# Fitting a nanobody to a glutaredoxin domain

The site on this glutaredoxin domain-containing protein from Chloroflexota mixes hydrophobic side chains with charged ones, across helices and neighboring loops. A binder must cover the greasy parts while supplying partners for any charges it shields from water.

Target sequence: MTKQLIMYSRSSGCPMMTLAKRVLEDYNIPYHEIFIDRDNIARQRVEEWTGFLSVPTLVIANPGELTPYEPPAYLPKGDTPRGVNRGAMITEPNIKELTDWLIQHHLITEISEA

Starting nanobody (VHH): QVQLVESGGGLVQAGGSLRLSCAASGYDFFPLGMGWFRQAPGKEREGVAAMKFLVNRPLYADSVKGRFTISRDKGKNTVYLQMDSLKPEDTATYYCAAEIVEGDYYLPTHWGQGTQVTVSS

Predicted complex (target, then binder):
């Protein structure tokens, strides 16, 4: 059984989305991208999960699903979702936060050939 | 502010070798990749070789495969380009380039000052 990585994003670019995509692509990690500016259900999901319209929001889902395989860890009211490891979800991570999260989920499991 | 310092260019006869180096220095930055582009007079700048730092994977232009080798110092933001079996067609200004993240920001590509490589017949 192979869970899948989903990136909730916008069709317009931003630095945090570019960073996340570059990390995933350098590690050859496949992902599905969902544009919240083109999908009202996706937009509602991100708002419900983060309290904002914060992208990128990355989730790990069961096959055929578009939501986290388990509920995201509680985020205290008023706290920013940015960079917070919520288990199957992370929002707007920096490079270290994203790399650690990918390792935690065994998505960085192969060392590139040299 | 991140700075790139290159060295190692010069004049060499065809068939000879040169080694370029490029060191990135600065505060609180992370390179995603470092490598070289080259530009001969009247020609477009072209990629030569690069190192992807997250995965330690070299990439090469077809024209230099088997002749040039890019490497890095473990734990340092320094890359080296070993250029063997040099040809007159390799004559160009070689520019170090780096893709830098500073904090949360993916910055525009940083460029070195360039170093001249001249290969005589």
């Amino acid at each position: 059984m192979t869970k899948q990585l989903i990136m909730y994003s916008r069709s317009s670019g931003c630095p945090m989305m570019t960073l996340a995509k570059r990390v995933l692509e350098d590690y050859n990690i496949p992902y599905h991208e969902i544009f919240i500016d083109r999908d009202n259900i996706a937009r509602q999901r991100v708002e419900e999960w983060t309290g904002f319209l914060s992208v990128p929001t990355l989730v790990i889902a069961n096959p055929g699903e578009l939501t986290p395989y388990e509920p995201p860890a509680y985020l205290p009211k008023g706290d920013t979702p940015r960079g917070v490891n919520r288990g199957a979800m992370i929002t707007e991570p920096n490079i270290k936060e994203l790399t650690d999260w990918l390792i935690q989920h065994h998505l960085i499991t192969e060392i590139s050939e040299a | 502010q991140v700075q790139l310092v290159e060295s190692g260019g010069g004049l060499v006869q065809a068939g000879g070798s040169l080694r370029l180096s490029c060191a990135a220095s600065g505060y609180d930055f992370f390179p995603l990749g470092m490598g070289w582009f080259r530009q001969a007079p009247g020609k477009e700048r072209e990629g030569v070789a690069a190192m992807k730092f997250l995965v330690n994977r070299p990439l090469y232009a077809d024209s230099v495969k088997g002749r040039f080798t890019i490497s890095r110092d473990k734990g340092k933001n320094t890359v080296y380009l070993q250029m063997d079996s040099l040809k007159p067609e390799d004559t160009a200004t070689y520019y170090c380039a780096a893709e830098i993240v500073e904090g949360d920001y993916y910055l525009p590509t940083h460029w070195g000052q360039g170093t001249q490589v001249t290969v005589s017949s």

All structures and outcomes here are model predictions, untested by experiment. Numbering is sequential along each chain and follows no antibody scheme. Each round makes substitutions in the reference, the best binder so far.

## 1. L32→M + Y106→D

In the binder's CDR1, L32 grazes target R22, D26 and I95. In CDR3, Y106 rests against target T18 and hydrogen-bonds to R22.

The predicted hold on the target is stronger, and this variant becomes the reference. M32 packs against R22 and I95, while D106 only brushes P15. Binder Y105 gains contacts with target M16, P93 and the E92 backbone, as V101 leaves L19 and D104 leaves M16 and R82. A repositioned CDR3 may explain the gain, but neither substitution can be credited alone.

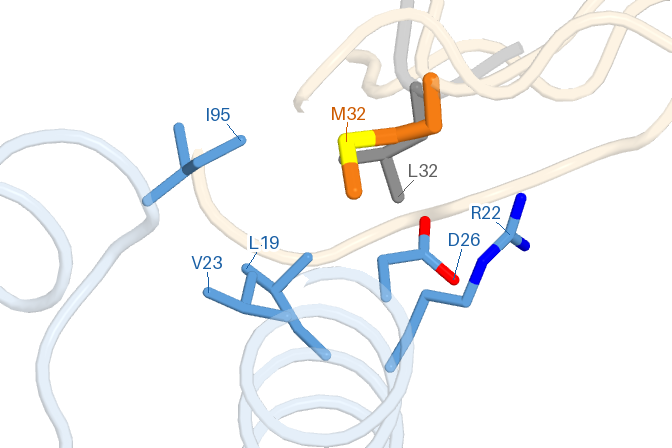
L32→M near target R22, D26 and I95, with the old side chain gray, the new one orange and target residues blue. The close-ups each come from a single predicted structure, whose polar contacts are dashed; the description keeps to bonds found in a majority of the models.

## 2. N56→G

Binder N56, in CDR2, has no lasting contact with the target.

Introducing glycine sharply decreases predicted affinity, and no reliable binding pose emerges. Contacts do not explain this, though glycine may loosen the loop.

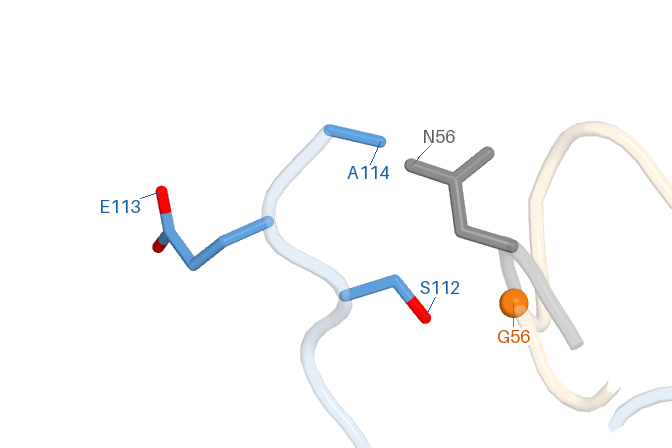
N56→G overlaid on the reference pose, with target S112, E113 and A114.

## 3. L54→I + R57→N

In CDR2, L54 lies against target V23 and Y27, and R57 just reaches D26.

Given both substitutions, the binder is expected to bind much worse, and its placement becomes uncertain. Altered branching at 54 or lost charge at 57 could be responsible.

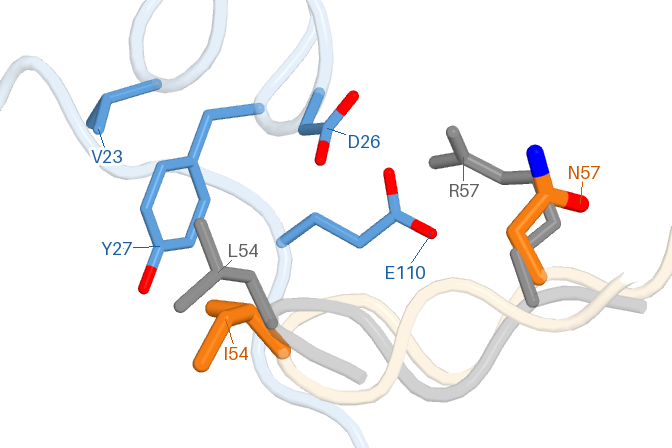
L54→I + R57→N overlaid on the reference pose, near target V23, D26 and Y27.

## 4. Y105→T

Binder Y105 packs against target P15, M16, P93 and N94 and hydrogen-bonds to the E92 backbone.

Relative to the reference, the threonine variant is predicted to bind far worse. The model cannot place it confidently. Threonine keeps a hydroxyl but seems too short to span these residues.

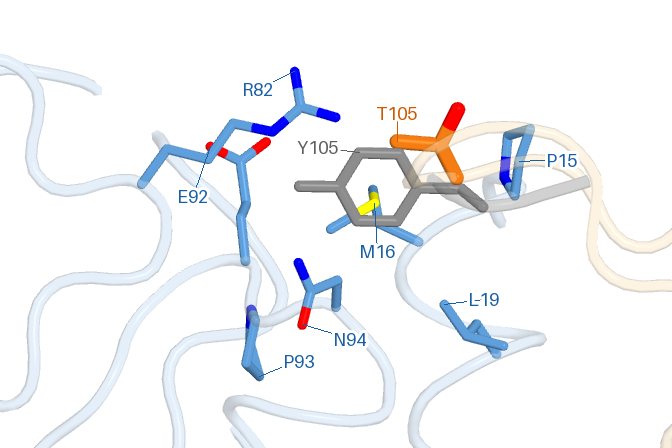
Y105→T beside target P15, M16, E92, P93 and N94.

## 5. Y105→R

The same tyrosine, lying between target P15 and M16 and the E92 loop, now gives way to a long, charged side chain.

Should arginine be adopted, the target is expected to be held much more weakly. No dependable pose results. Length alone apparently cannot replace a flat ring, and nearby target R82 may repel the charge.

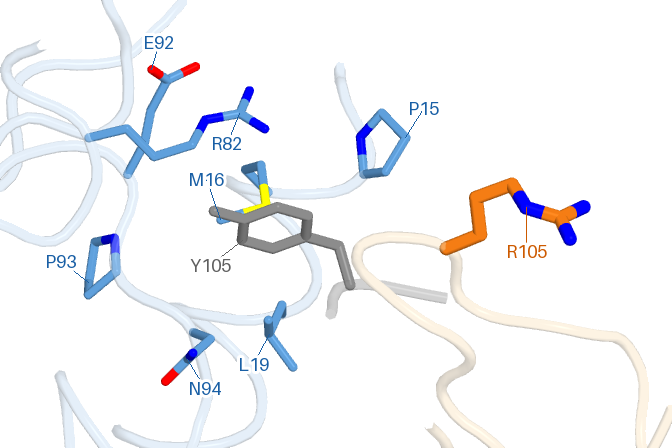
Y105→R beside target P15, M16, R82 and P93.

## 6. E99→L

Binder E99, in CDR3, forms a salt bridge with target R22.

With leucine here, computed affinity falls far below the reference, and the binding geometry is unresolved. Leucine cannot pair with arginine, so R22 presumably loses its counter-charge.

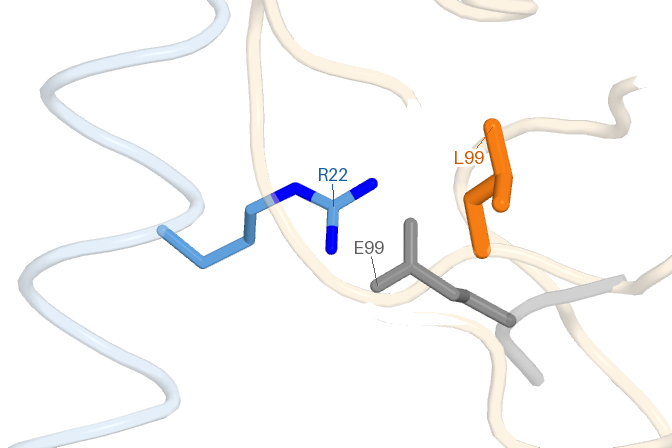
E99→L overlaid on the reference pose, with target R22.

## 7. R57→N

Binder R57, in slight contact with target D26, is now changed alone.

The variant's modelled hold is much weaker, with no trustworthy pose. This substitution could therefore account for round 3, leaving the effect of L54→I unknown. Arginine's reach and attraction to the acidic D26 may matter more than its light contact suggests.

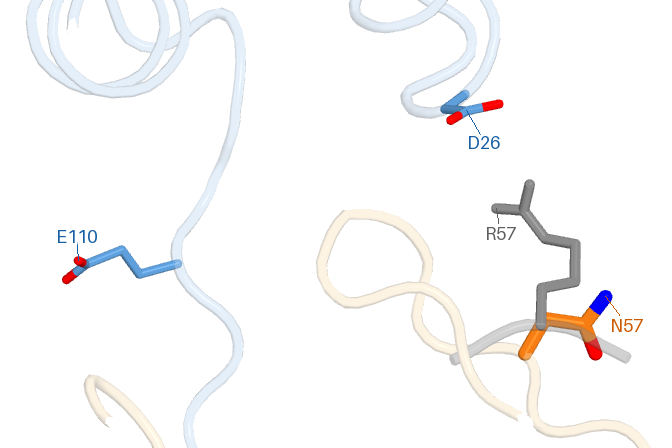
R57→N with target D26 and E110.

## 8. R57→Y + D104→N

Binder R57 skims target D26, while D104 in CDR3 sits against target N94.

Introducing this pair greatly decreases predicted affinity and leaves the pose in doubt. Both substitutions remove a charge. The result fits a need for arginine at 57 and cannot establish what D104→N does.

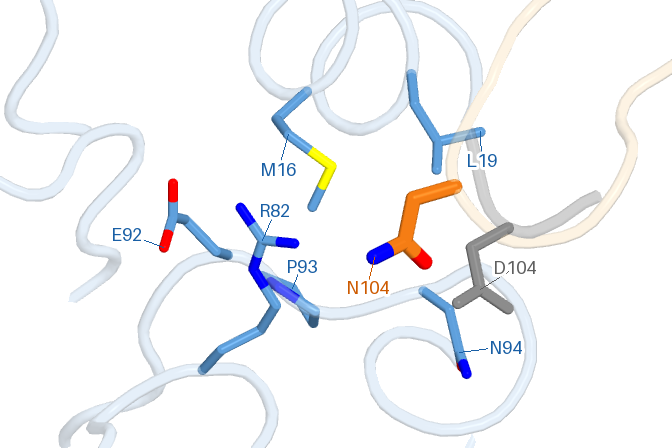
D104→N near target R82, P93 and N94.

## 9. D104→L + Y105→M

Binder D104 and Y105 both contact target N94, and the tyrosine also reaches P15, M16, E92 and P93.

With both replaced, the binder is expected to bind far worse. No convincing complex forms in the model. These hydrophobic side chains lack the aromatic ring and polar groups of the originals, though their separate costs are unknown.

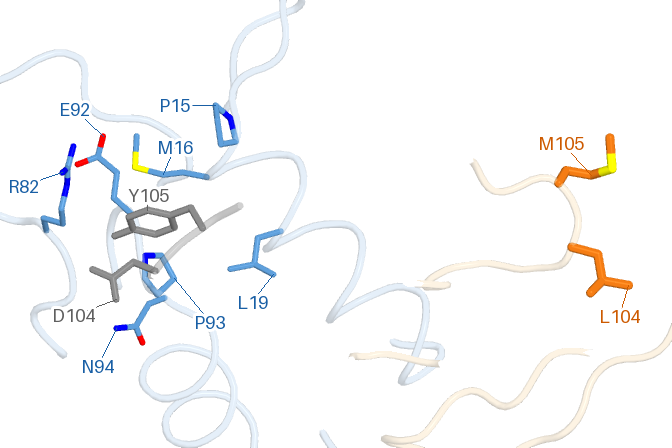
D104→L + Y105→M overlaid on the reference pose, near target P15, M16, P93 and N94.

## 10. P31→I + G33→L

In CDR1, P31 makes no persistent target contact, and G33 lightly touches target R22.

This variant is predicted to bind better than the reference, and replaces it. I31 remains out of steady contact and L33 still only grazes R22. Elsewhere, binder D104 gains a hydrogen bond to target N94, and Y105 packs against R82. The benefit seems indirect, perhaps through CDR1 supporting CDR3, and cannot be assigned to either substitution.

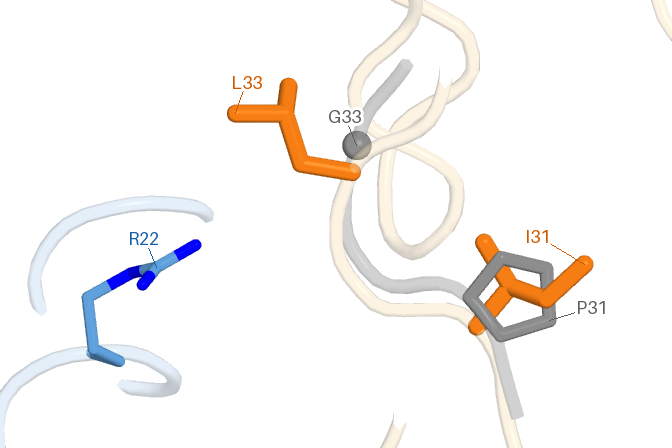
P31→I + G33→L near target R22.

## 11. R57→P

In the new reference, binder R57 hydrogen-bonds to the backbone of target D26.

Should proline be adopted, the predicted grip is far weaker, and the pose is uncertain. Proline cannot donate that bond, lacks the charge and may distort CDR2.

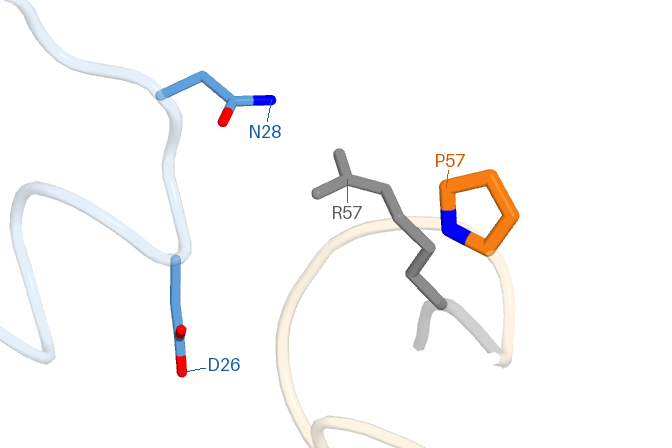
R57→P overlaid on the reference pose, with target D26 and N28.

## 12. E99→Y + Y105→H

Binder E99 pairs with target R22. Y105 contacts target P15, M16, R82, P93, N94 and the E92 backbone.

For this variant, computed affinity drops steeply relative to the reference, and no clear pose is found. Tyrosine lacks glutamate's charge, and histidine offers a smaller ring without the hydroxyl. Either change could be to blame.

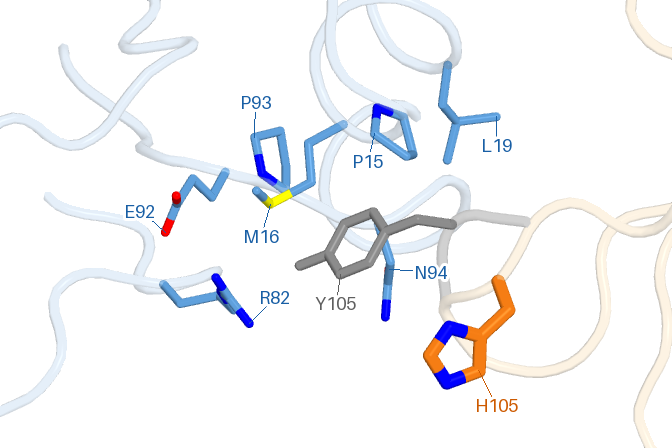
Y105→H overlaid on the reference pose, among target P15, M16, R82 and P93.

## 13. Y105→I

Binder Y105, with its broad packing and hydrogen bond to target E92, is exchanged for a branched hydrocarbon.

The predicted hold is weaker, though the drop is smaller than those with threonine or arginine. I105 merely brushes target P15. Binder D104 loses N94, and V101 replaces M32 against target I95. Hydrophobicity alone seems insufficient without tyrosine's shape and reach.

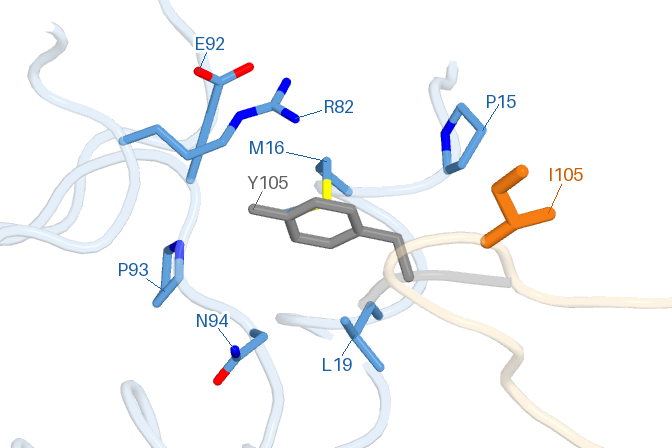
Y105→I among target P15, M16, R82, P93 and N94.

## 14. F30→L + L54→F

Binder F30, in CDR1, packs against target I95, and L54 covers target V23 and Y27.

Introducing this exchange lowers predicted affinity greatly, with no reliable placement. Overall hydrophobicity is preserved, so shape is the likely issue: leucine may fall short of I95, or phenylalanine may crowd V23 and Y27.

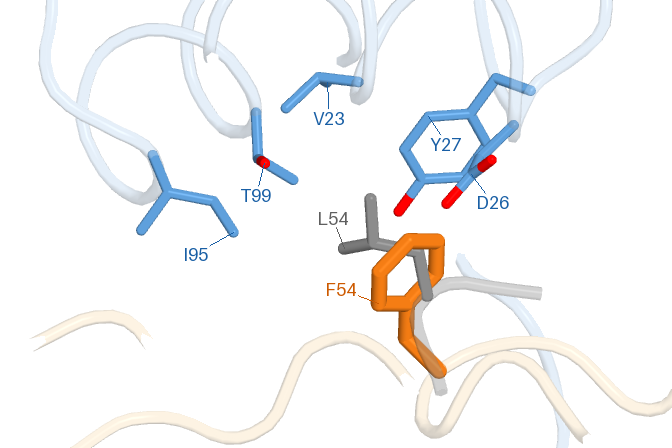
L54→F overlaid on the reference pose, near target V23, Y27 and I95.

## 15. R57→N

This substitution returns in the updated reference, where binder R57 hydrogen-bonds to the target D26 backbone.

Given asparagine, the binder is expected to bind much worse, again without a settled pose. Asparagine can donate hydrogen bonds, but it is neutral and probably too short.

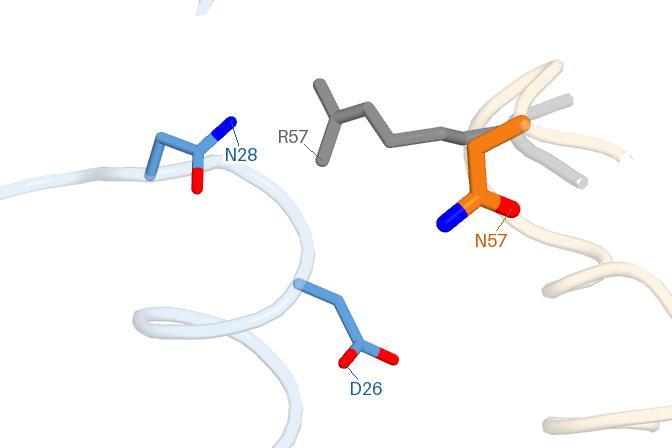
R57→N with target D26 and N28.

## 16. K52→P

Binder K52, in CDR2, packs against target D26 and forms a salt bridge with it.

The proline variant is predicted to bind far worse than the reference. P52 has no steady target contact, and binder D104 loses its hydrogen bond to target N94. The missing charge pair is the simplest explanation, although proline may also strain the loop.

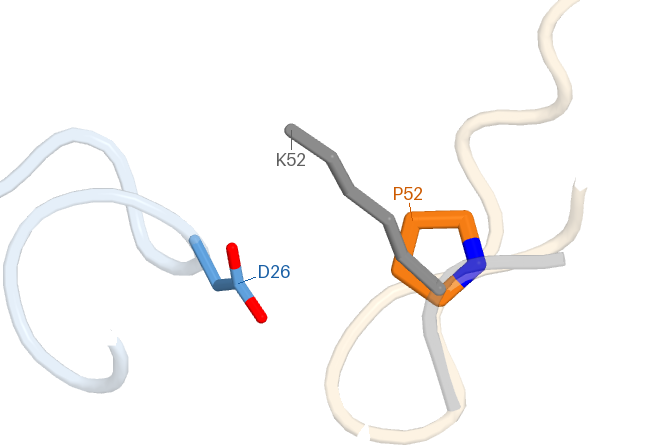
K52→P with target D26.

## 17. P108→V

Binder P108, in CDR3, has no sustained contact with the target.

Should valine be adopted, the target is predicted to be held more tightly, so this variant becomes the reference. V108 also stays clear of the target, while binder V101 takes over from M32 against target I95. That exchange also accompanied the loss in round 13, so it does not explain the gain by itself. Removing proline may let CDR3 settle more comfortably.

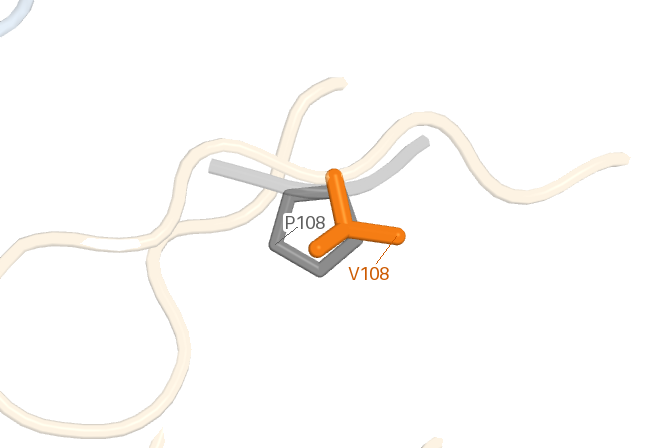
P108→V, with no target residue close enough to be drawn.

## What this target wants

The best design carries P31→I, L32→M, G33→L, Y106→D and P108→V. It is predicted to bind far better than the starting nanobody, with a confidently modelled interface.

Final sequence: QVQLVESGGGLVQAGGSLRLSCAASGYDFFIMLMGWFRQAPGKEREGVAAMKFLVNRPLYADSVKGRFTISRDKGKNTVYLQMDSLKPEDTATYYCAAEIVEGDYDLVTHWGQGTQVTVSS

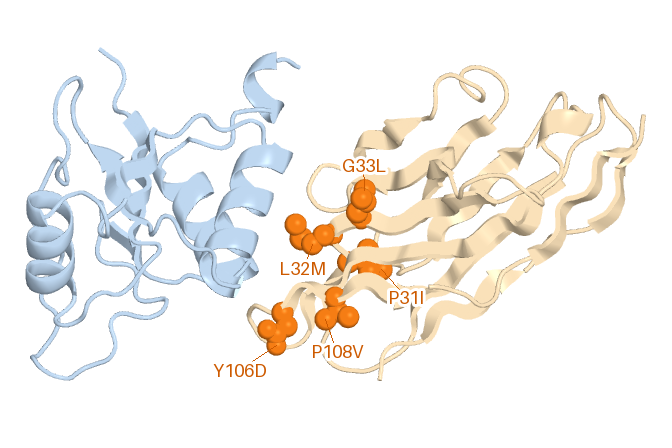
The final complex, with the target pale blue, the binder pale orange and side chains that differ from the start as orange spheres.

The predictions favor complementary charges along the target helix: an acid at binder position 99 for R22, and lysine at 52 for D26. They also favor arginine at 57, despite its modest contact.

At binder position 105, tyrosine outperforms every replacement tried alone, apparently by combining broad packing on target P15, M16, R82, P93 and N94 with a hydrogen bond to the E92 backbone. Its neighbor D104 adds a polar contact to N94.

Hydrophobic side chains complete the modelled interface: binder F30 and V101 on target I95, L54 on V23 and Y27, V55 on Y27, and M32 against R22. None of these was varied alone.

The predictions argue against removing the charges at binder positions 52, 57 and 99, replacing Y105, or putting glycine at 56. They favor keeping these residues while adjusting nearby loop positions that make little or no direct contact, as at 31, 33 and 108.